Side-chain edits to a minibinder against an asterid glutathione S-transferase

An arginine stands out among the hydrophobic side chains at the centre of a largely helical site on the target, a glutathione S-transferase from asterids. The binder was a three-helix protein of 79 residues. All structures and binding changes described here were predicted by computation, and none was observed experimentally.

Target sequence: MGTGEVQETAKKNIVECFKVLESELGEKPFFGGDSFGLVDVSLVPFSSRFYTLEKCGNFSMADKCPRLVSWANRCMERESVSKSLPDQYKVYDFVMGLRKKQLQSQQKG

Starting binder sequence: MSILEEVKEFIKKEFKAGFKIKKDAEKKEDGKAKKLVKLIFKAQKDYIDFIMPDFSEKDKKIILKQIKKVFKKLLKEFQ

Predicted starting complex, target first:
């Protein structure tokens, strides 16, 4: 879908990032330990993009980073998180909409 | 102003705000937390490059703004 070395490098960097975070989480319920901390606040908005990454990158988060998947579900049990995060499927639809518009512009040109 | 520059400025500003909220209890983990937060936001920039490789900087900023808005909202609720 994208082109060349930029897209491949970006995917590699994202997966490397997730593996580092998977290891750092370890057996802790949150990155703050028993408490929801700043690292959790920083990462949980990104969890709304997991579905988009799986569909566009053709890989499974559950296979590569099962602890992060469980962590994301645990975070969603917090009302402050669930009321703040967008629906991950609507995130995907928005991205696909932008791509469709871009593709139509390329076909006209 | 590039997406990378906006991410760097956003991390600097919002990371300081987050530390003021979570004072002394996290002092000895500040360095690790800062490194992880930087890694997370860099990965969000990589995410934008991955899903929108041929898009203008203007279009890429739309996604970045969405991510920043959610983060700011959660940071307020974190207290």
């Amino acid at each position: 879908m994208g082109t060349g070395e930029v897209q491949e490098t970006a995917k590699k960097n994202i997966v490397e990032c997730f593996k580092v975070l998977e290891s750092e989480l370890g057996e802790k319920p949150f990155f703050g330990g028993d408490s929801f901390g700043l690292v959790d606040v920083s990462l949980v908005p990104f969890s709304s993009r997991f579905y988009t990454l799986e569909k566009c990158g053709n890989f499974s988060m559950a296979d590569k980073c099962p602890r992060l998947v469980s962590w994301a579900n645990r975070c969603m049990e917090r009302e402050s998180v669930s009321k703040s995060l967008p629906d991950q499927y609507k995130v995907y639809d928005f991205v696909m909409g932008l791509r469709k518009k871009q593709l139509q512009s390329q076909q006209k040109g | 102003m590039s997406i990378l520059e906006e991410v760097k400025e956003f991390i600097k500003k919002e990371f300081k705000a987050g530390f003021k909220i979570k004072k002394d209890a996290e002092k000895k983990e500040d360095g690790k937390a800062k490194k992880l937060v930087k890694l997370i936001f860099k990965a969000q920039k990589d995410y934008i490059d991955f899903i929108m490789p041929d898009f203008s900087e203007k279009d890429k900023k739309i996604i970045l703004k969405q991510i920043k808005k959610v983060f700011k909202k959660l940071l307020k609720e974190f207290q």

Each candidate was made by editing the incumbent, the best binder up to that point, and was compared with it. In the starting complex, binder helix 2 lay along target C17, L21, S42, F46 and the central arginine, R49.

Q44E+F55L was predicted to tighten the hold on the target, and became the incumbent. In helix 2, Q44 had hydrogen-bonded to the backbone of target S42. The glutamate instead formed a salt bridge with target R49, while still lying against F46. Loop residue 55 gave up most of its packing on target L98, R99 and Q102, and the binder shifted, bringing its N-terminus to target K101. Charge pairing plausibly helped, but its effect could not be separated from that of the new pose.

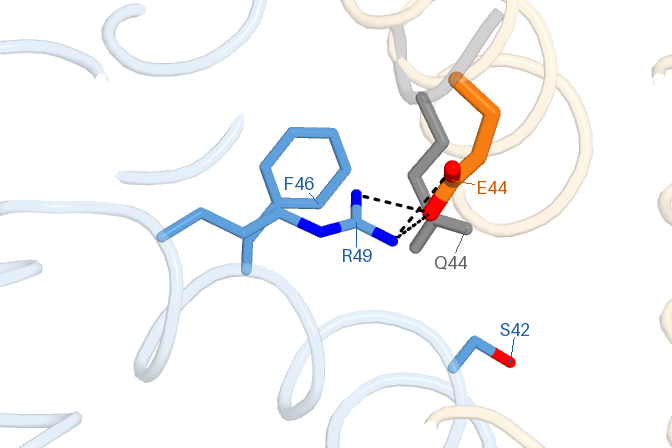
Q44E beside target S42, F46 and R49, with the old side chain in gray, the new one in orange and target residues in blue. Dashes in these pictures mark polar contacts in a single prediction; the text goes by what most predictions agree on, which may be fewer bonds.

The affinity of E29I+L55F was estimated to be lower than the incumbent's. Loop residue 29 nearly lost contact with target L38. The restored phenylalanine returned to target L98, R99 and Q102, but the pose moved and binder M1 and I3 left target K101. A large ring at 55 may have competed with that N-terminal attachment.

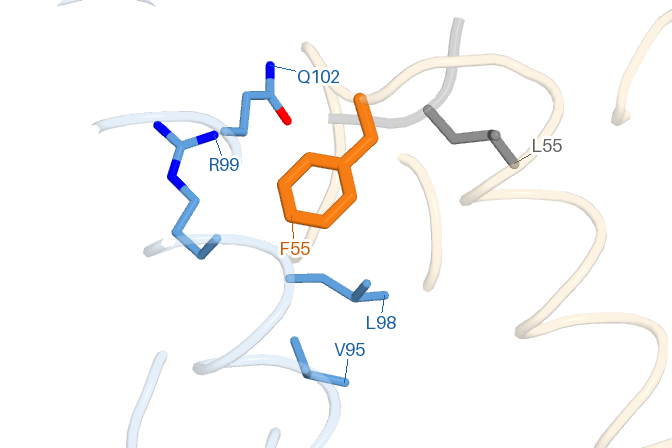
L55F near target L98, R99 and Q102, with the old binder laid onto the new pose.

Predicted binding fell after A25L+K32R+Y47F+D54E. In the loops, L25 lacked the alanine's contact with target F36, and E54 lost a backbone hydrogen bond to target Q102. In helix 2, R32 kept the salt bridge with target E24 and F47 retained the tyrosine's packing, so the loop edits were the likelier cause.

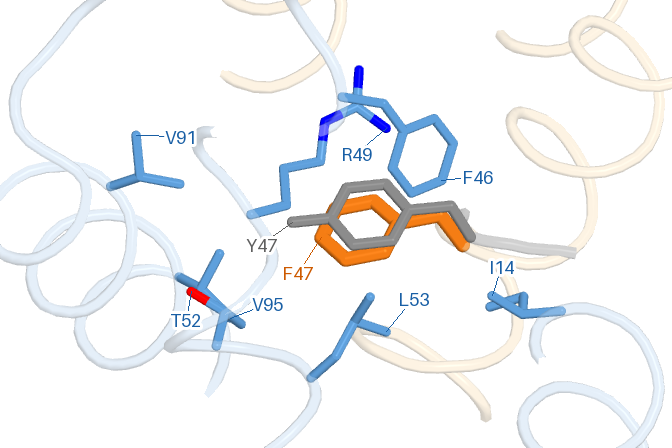
Y47F among target I14, F46, R49, T52 and L53.

The binder with M1W+I51V underperformed the incumbent in the model. The N-terminal tryptophan rested on target K101 without the earlier backbone hydrogen bond. At the end of helix 2, V51 still touched target V95 but lost its backbone bond to R99. Both side chains may have positioned the main chain less favorably.

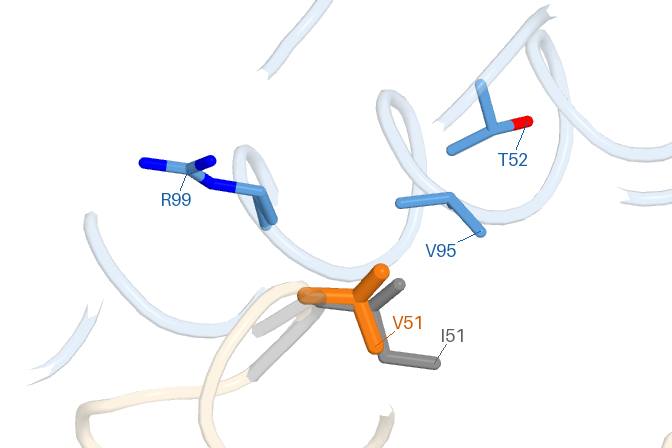
I51V beside target T52, V95 and R99.

L36I+I40V left the predicted hold as it was, and the incumbent stayed. Both helix 2 residues withdrew from target L21, while I36 remained on target E24 and V39, and V40 on S42 and L43. This patch apparently tolerated shorter hydrophobic reach.

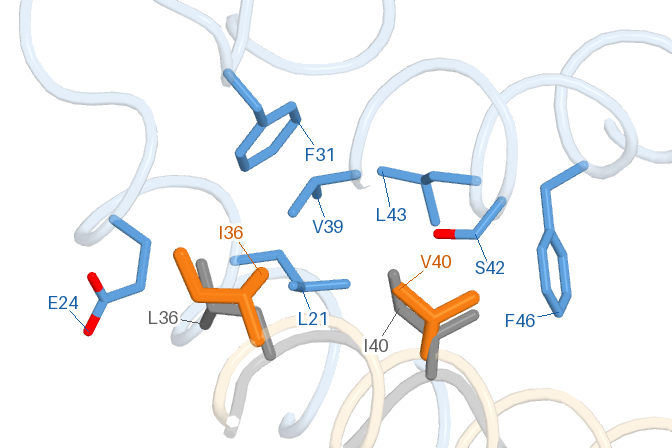
L36I and I40V near target L21, E24, V39, S42 and L43.

The estimated affinity of L39I+Y47D was close to the incumbent's, and it was not kept. In helix 2, residue 39 lost target V20 but retained C17 and L21. Aspartate at 47 gave up the ring's packing on target I14 and L53 and formed a salt bridge with R49, which may have offset the lost hydrophobic surface.

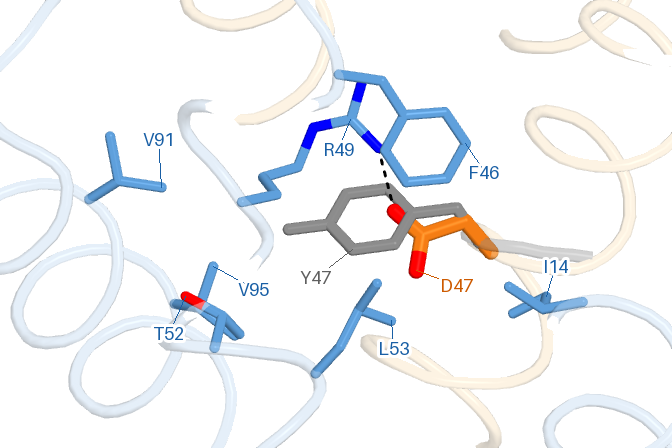
Y47D among target I14, F46, R49 and L53.

Modelled binding was essentially unchanged after L36R+F71T, which was set aside. R36 lost the leucine's contact with target L21 and took over the salt bridge with target E24 from binder K32, apparently an even exchange. In helix 3, F71 had only grazed target S42, so threonine had little contact to lose.

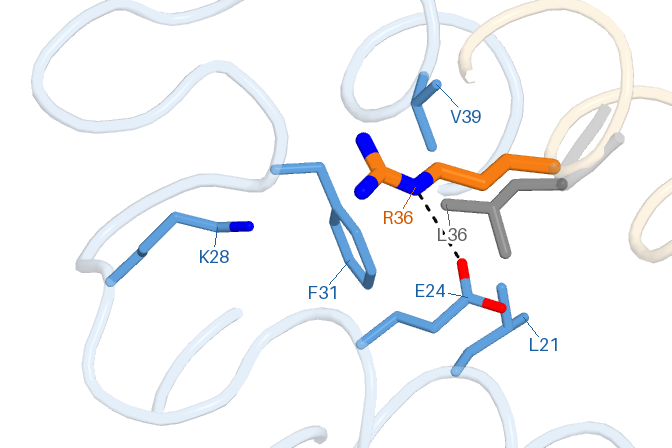
L36R near target L21, E24 and V39.

The binder with E6N+K32M+L36H+F78L was predicted to fall far short of the incumbent. In helix 1, N6 lost the salt bridge with target K101. M32 lost the one with target E24, and H36 offered that glutamate a hydrogen bond while leaving target L21. Residue 78, in helix 3, stayed on target L38. Removing both charge pairs may explain the drop, since the preceding candidate had kept a cation beside target E24.

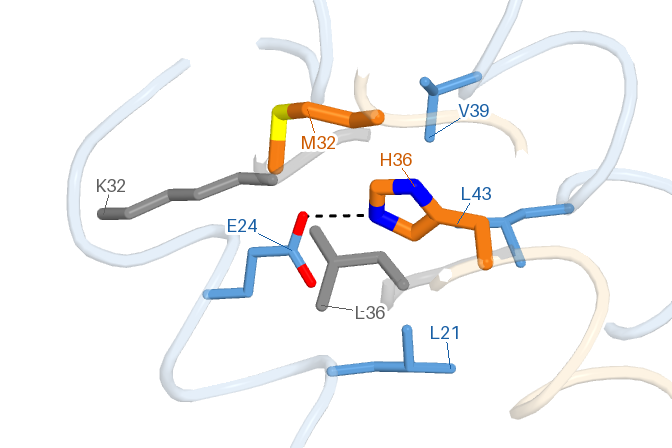
K32M and L36H near target L21, E24 and V39.

G18I+I51L tightened the predicted hold and was carried forward. In helix 1, isoleucine packed against target P45, where glycine had offered no side chain. L51 kept the contact with target V95 and the backbone bond to R99, and also reached T52 and C56. Both edits added nonpolar packing, and either could have supplied the gain.

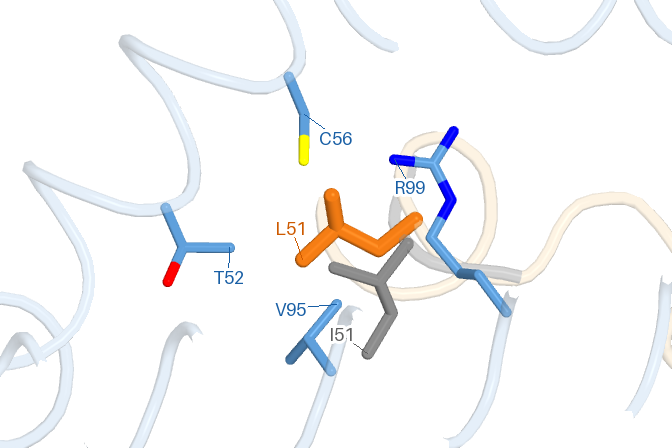
I51L among target T52, C56, V95 and R99.

The affinity of F10I+E14N+E26L+D49E was estimated to be below the incumbent's. In helix 1, I10 kept target F94 but lost V91, and N14 lost the salt bridge with target R49. Loop residue 26 preserved its backbone bond with target F36, and residue 49 in helix 2 remained peripheral. The missing charge at 14 was a plausible cause, though it was not tested alone.

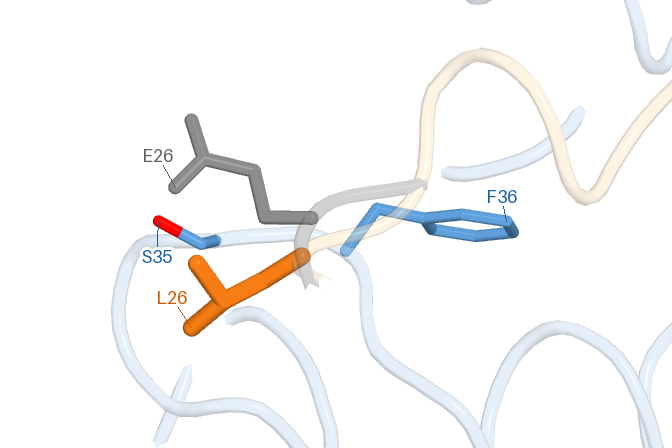
E26L beside target S35 and F36.

Predicted binding was sharply reduced after I21Y+M52W. Binder I21, in helix 1, had nestled among target F36, V44, V81, S84 and L85, whereas tyrosine only brushed L38. Loop residue 52 moved from target L98 to V95, M96 and R99, and the binder shifted, detaching its N-terminus. The tyrosine was probably too large for the pocket, although the tryptophan may also have contributed.

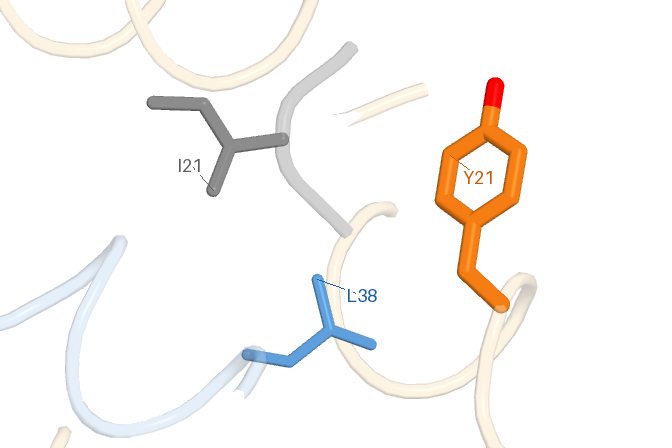
I21Y near target L38, with the old binder laid onto the new pose.

The binder with A17E+I21Q badly underperformed the incumbent in the model. A17 had packed on target S84, a helical turn from binder I21, and neither replacement kept a stable contact. The pose shifted and the N-terminal contacts were again lost. Burying polar groups on this closely packed face was presumably too costly.

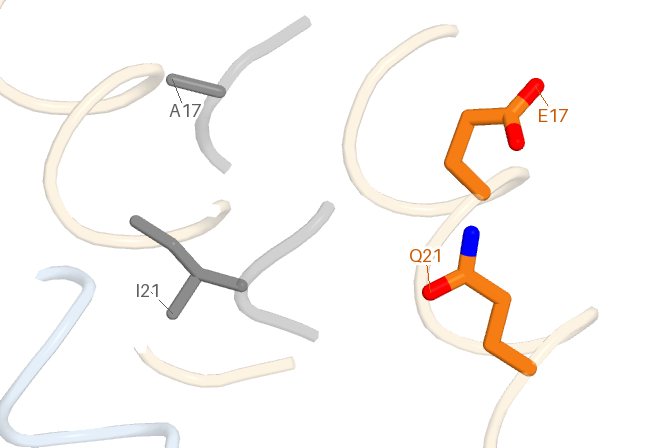
A17E and I21Q, with the old binder laid onto the new pose and no target residue close enough to be drawn.

V7I+K22A+L39T+M52F was predicted to strengthen the hold, and replaced the incumbent. In helix 1, I7 packed on target L98, which valine had hardly reached, while residue 22 stayed marginal. T39 kept target C17 and L21 but lost V20. F52 retained target L98 and added R99. Fuller packing around target L98 was a reasonable explanation, though no edit was isolated.

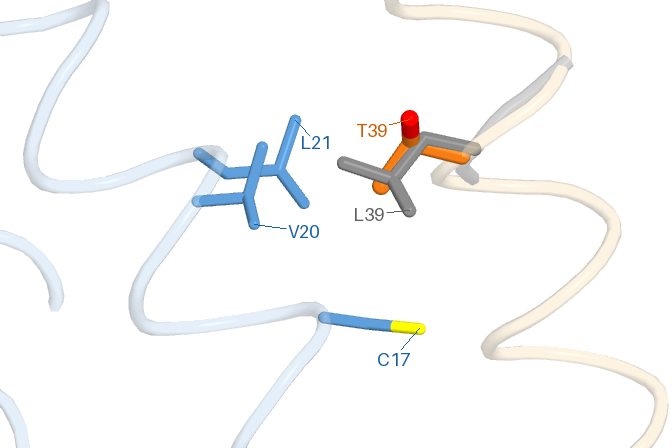
L39T beside target C17, V20 and L21.

The estimated affinity of I3V+I40V was about that of the incumbent, which remained. V3, in helix 1, still packed on target K101 and Q102, and V40 on target L21, S42 and L43. Valine seemed sufficient at both positions.

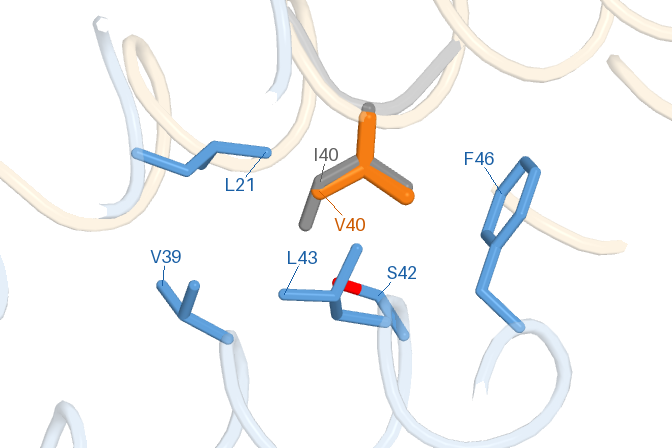
I40V near target L21, S42 and L43.

Computed binding was little changed after I7M+F10L+D24Y+E26Q, and it was not adopted. M7 loosened its contact with target L98, and L10 lost target V91. At the end of helix 1, Y24 lost the salt bridge with target R78 and the hydrogen bond to S80. Residues 24 and 26 nevertheless kept their backbone bonds to target R78 and F36, respectively, which may have mattered more than their side chains.

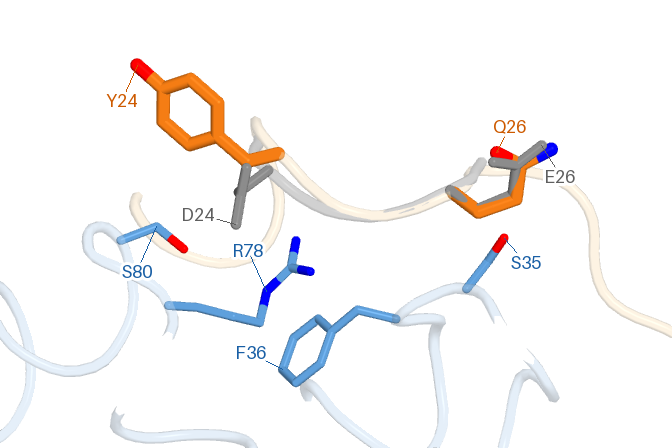
D24Y and E26Q beside target S35, F36, R78 and S80.

The binder with L51M+L75I matched the incumbent in the model and did not replace it. M51 lost target T52 and C56 but kept V95 and the backbone bond to R99, which the earlier valine variant had lacked. That bond may therefore have outweighed the extra packing. Residue 75, in helix 3, scarcely met target L38 in either form.

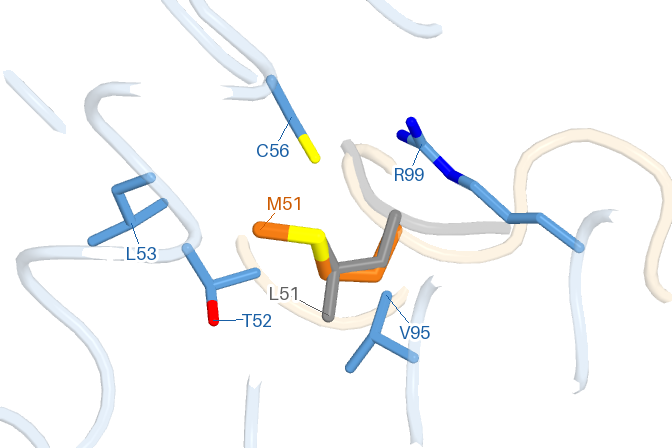
L51M among target T52, C56, V95 and R99.

F15W+D24N left the predicted hold unaltered and was dropped. Neither ring at 15, in helix 1, made lasting contact with the target. N24 lost the salt bridge with target R78 and the hydrogen bond to S80 but kept its backbone bond, again suggesting that the acid was dispensable.

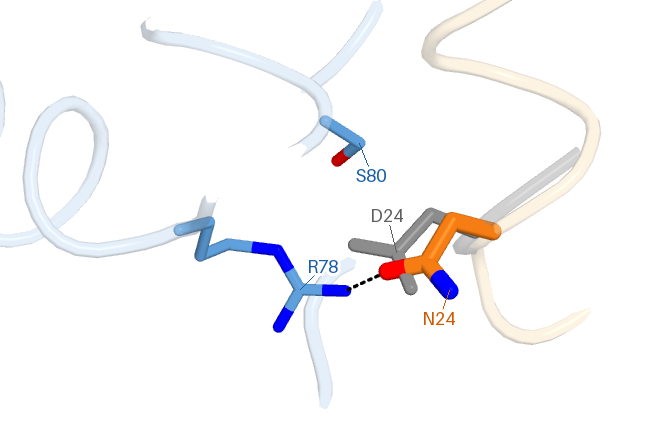
D24N beside target R78 and S80.

The affinity of D24K+L75V was estimated to be near the incumbent's, and it was not retained. Despite the charge reversal, K24 kept its backbone bond to target R78 and its packing on S80, perhaps because a flexible lysine can turn its charge toward solvent. V75 stayed at the fringe of target L38.

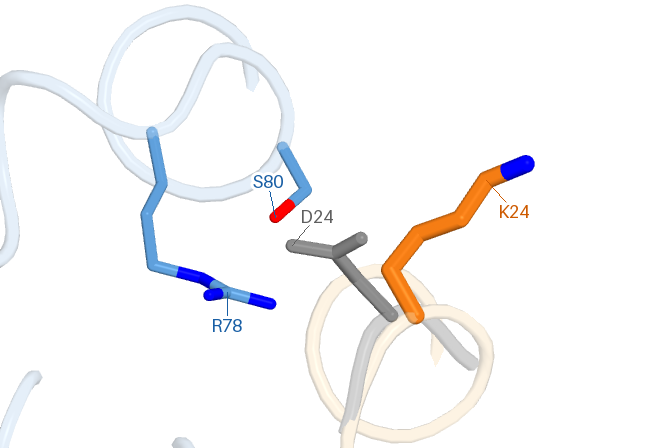
D24K beside target R78 and S80.

Predicted binding held level after E44M+L74V, leaving the incumbent in place. M44 exchanged the salt bridge with target R49 for packing against it, and kept target F46. In helix 3, V74 loosened its contact with target V41. A charge at 44 was apparently not essential, possibly because binder E14 could also pair with that arginine.

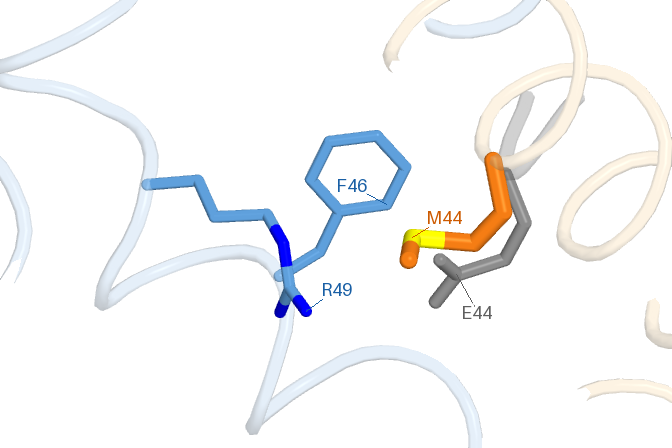
E44M beside target F46 and R49.

The best design overall carried V7I+G18I+K22A+L39T+Q44E+I51L+M52F+F55L. It was predicted to bind far better than the starting binder, and its interface was modelled with confidence.

Final binder sequence: MSILEEIKEFIKKEFKAIFKIAKDAEKKEDGKAKKLVKTIFKAEKDYIDFLFPDLSEKDKKIILKQIKKVFKKLLKEFQ

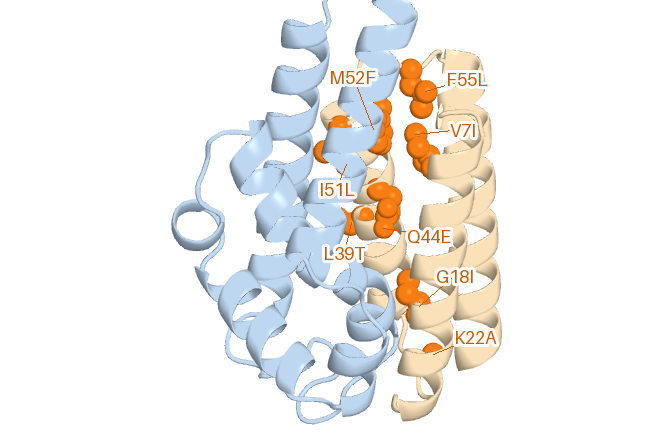
The whole final complex, with the target in pale blue, the binder in pale orange and side chains that differ from the start as orange spheres.

For this target, the predictions favored a binder gripping with helices 1 and 2, with little reliance on helix 3. They favored a compact hydrophobic residue at binder position 21, in the pocket bounded by target F36, V44, V81 and L85, with a small neighbor at 17. Nonpolar packing from binder 18 on target P45, and from 7 and 52 around target L98, accompanied predicted gains, as did leucine at 55. Leucine or methionine suited position 51, preserving its backbone bond to target R99. Acids at binder 6 and 14, facing target K101 and R49, and a cation at 32 or 36, facing target E24, appeared worth keeping. Positions 24, 39, 40, 44 and 47 were more permissive. Although edits were always tested in combination, the predictions argued against bulky or polar residues at 21, against removing several charge pairs together, and against changes that pulled the binder's N-terminus away from target K101.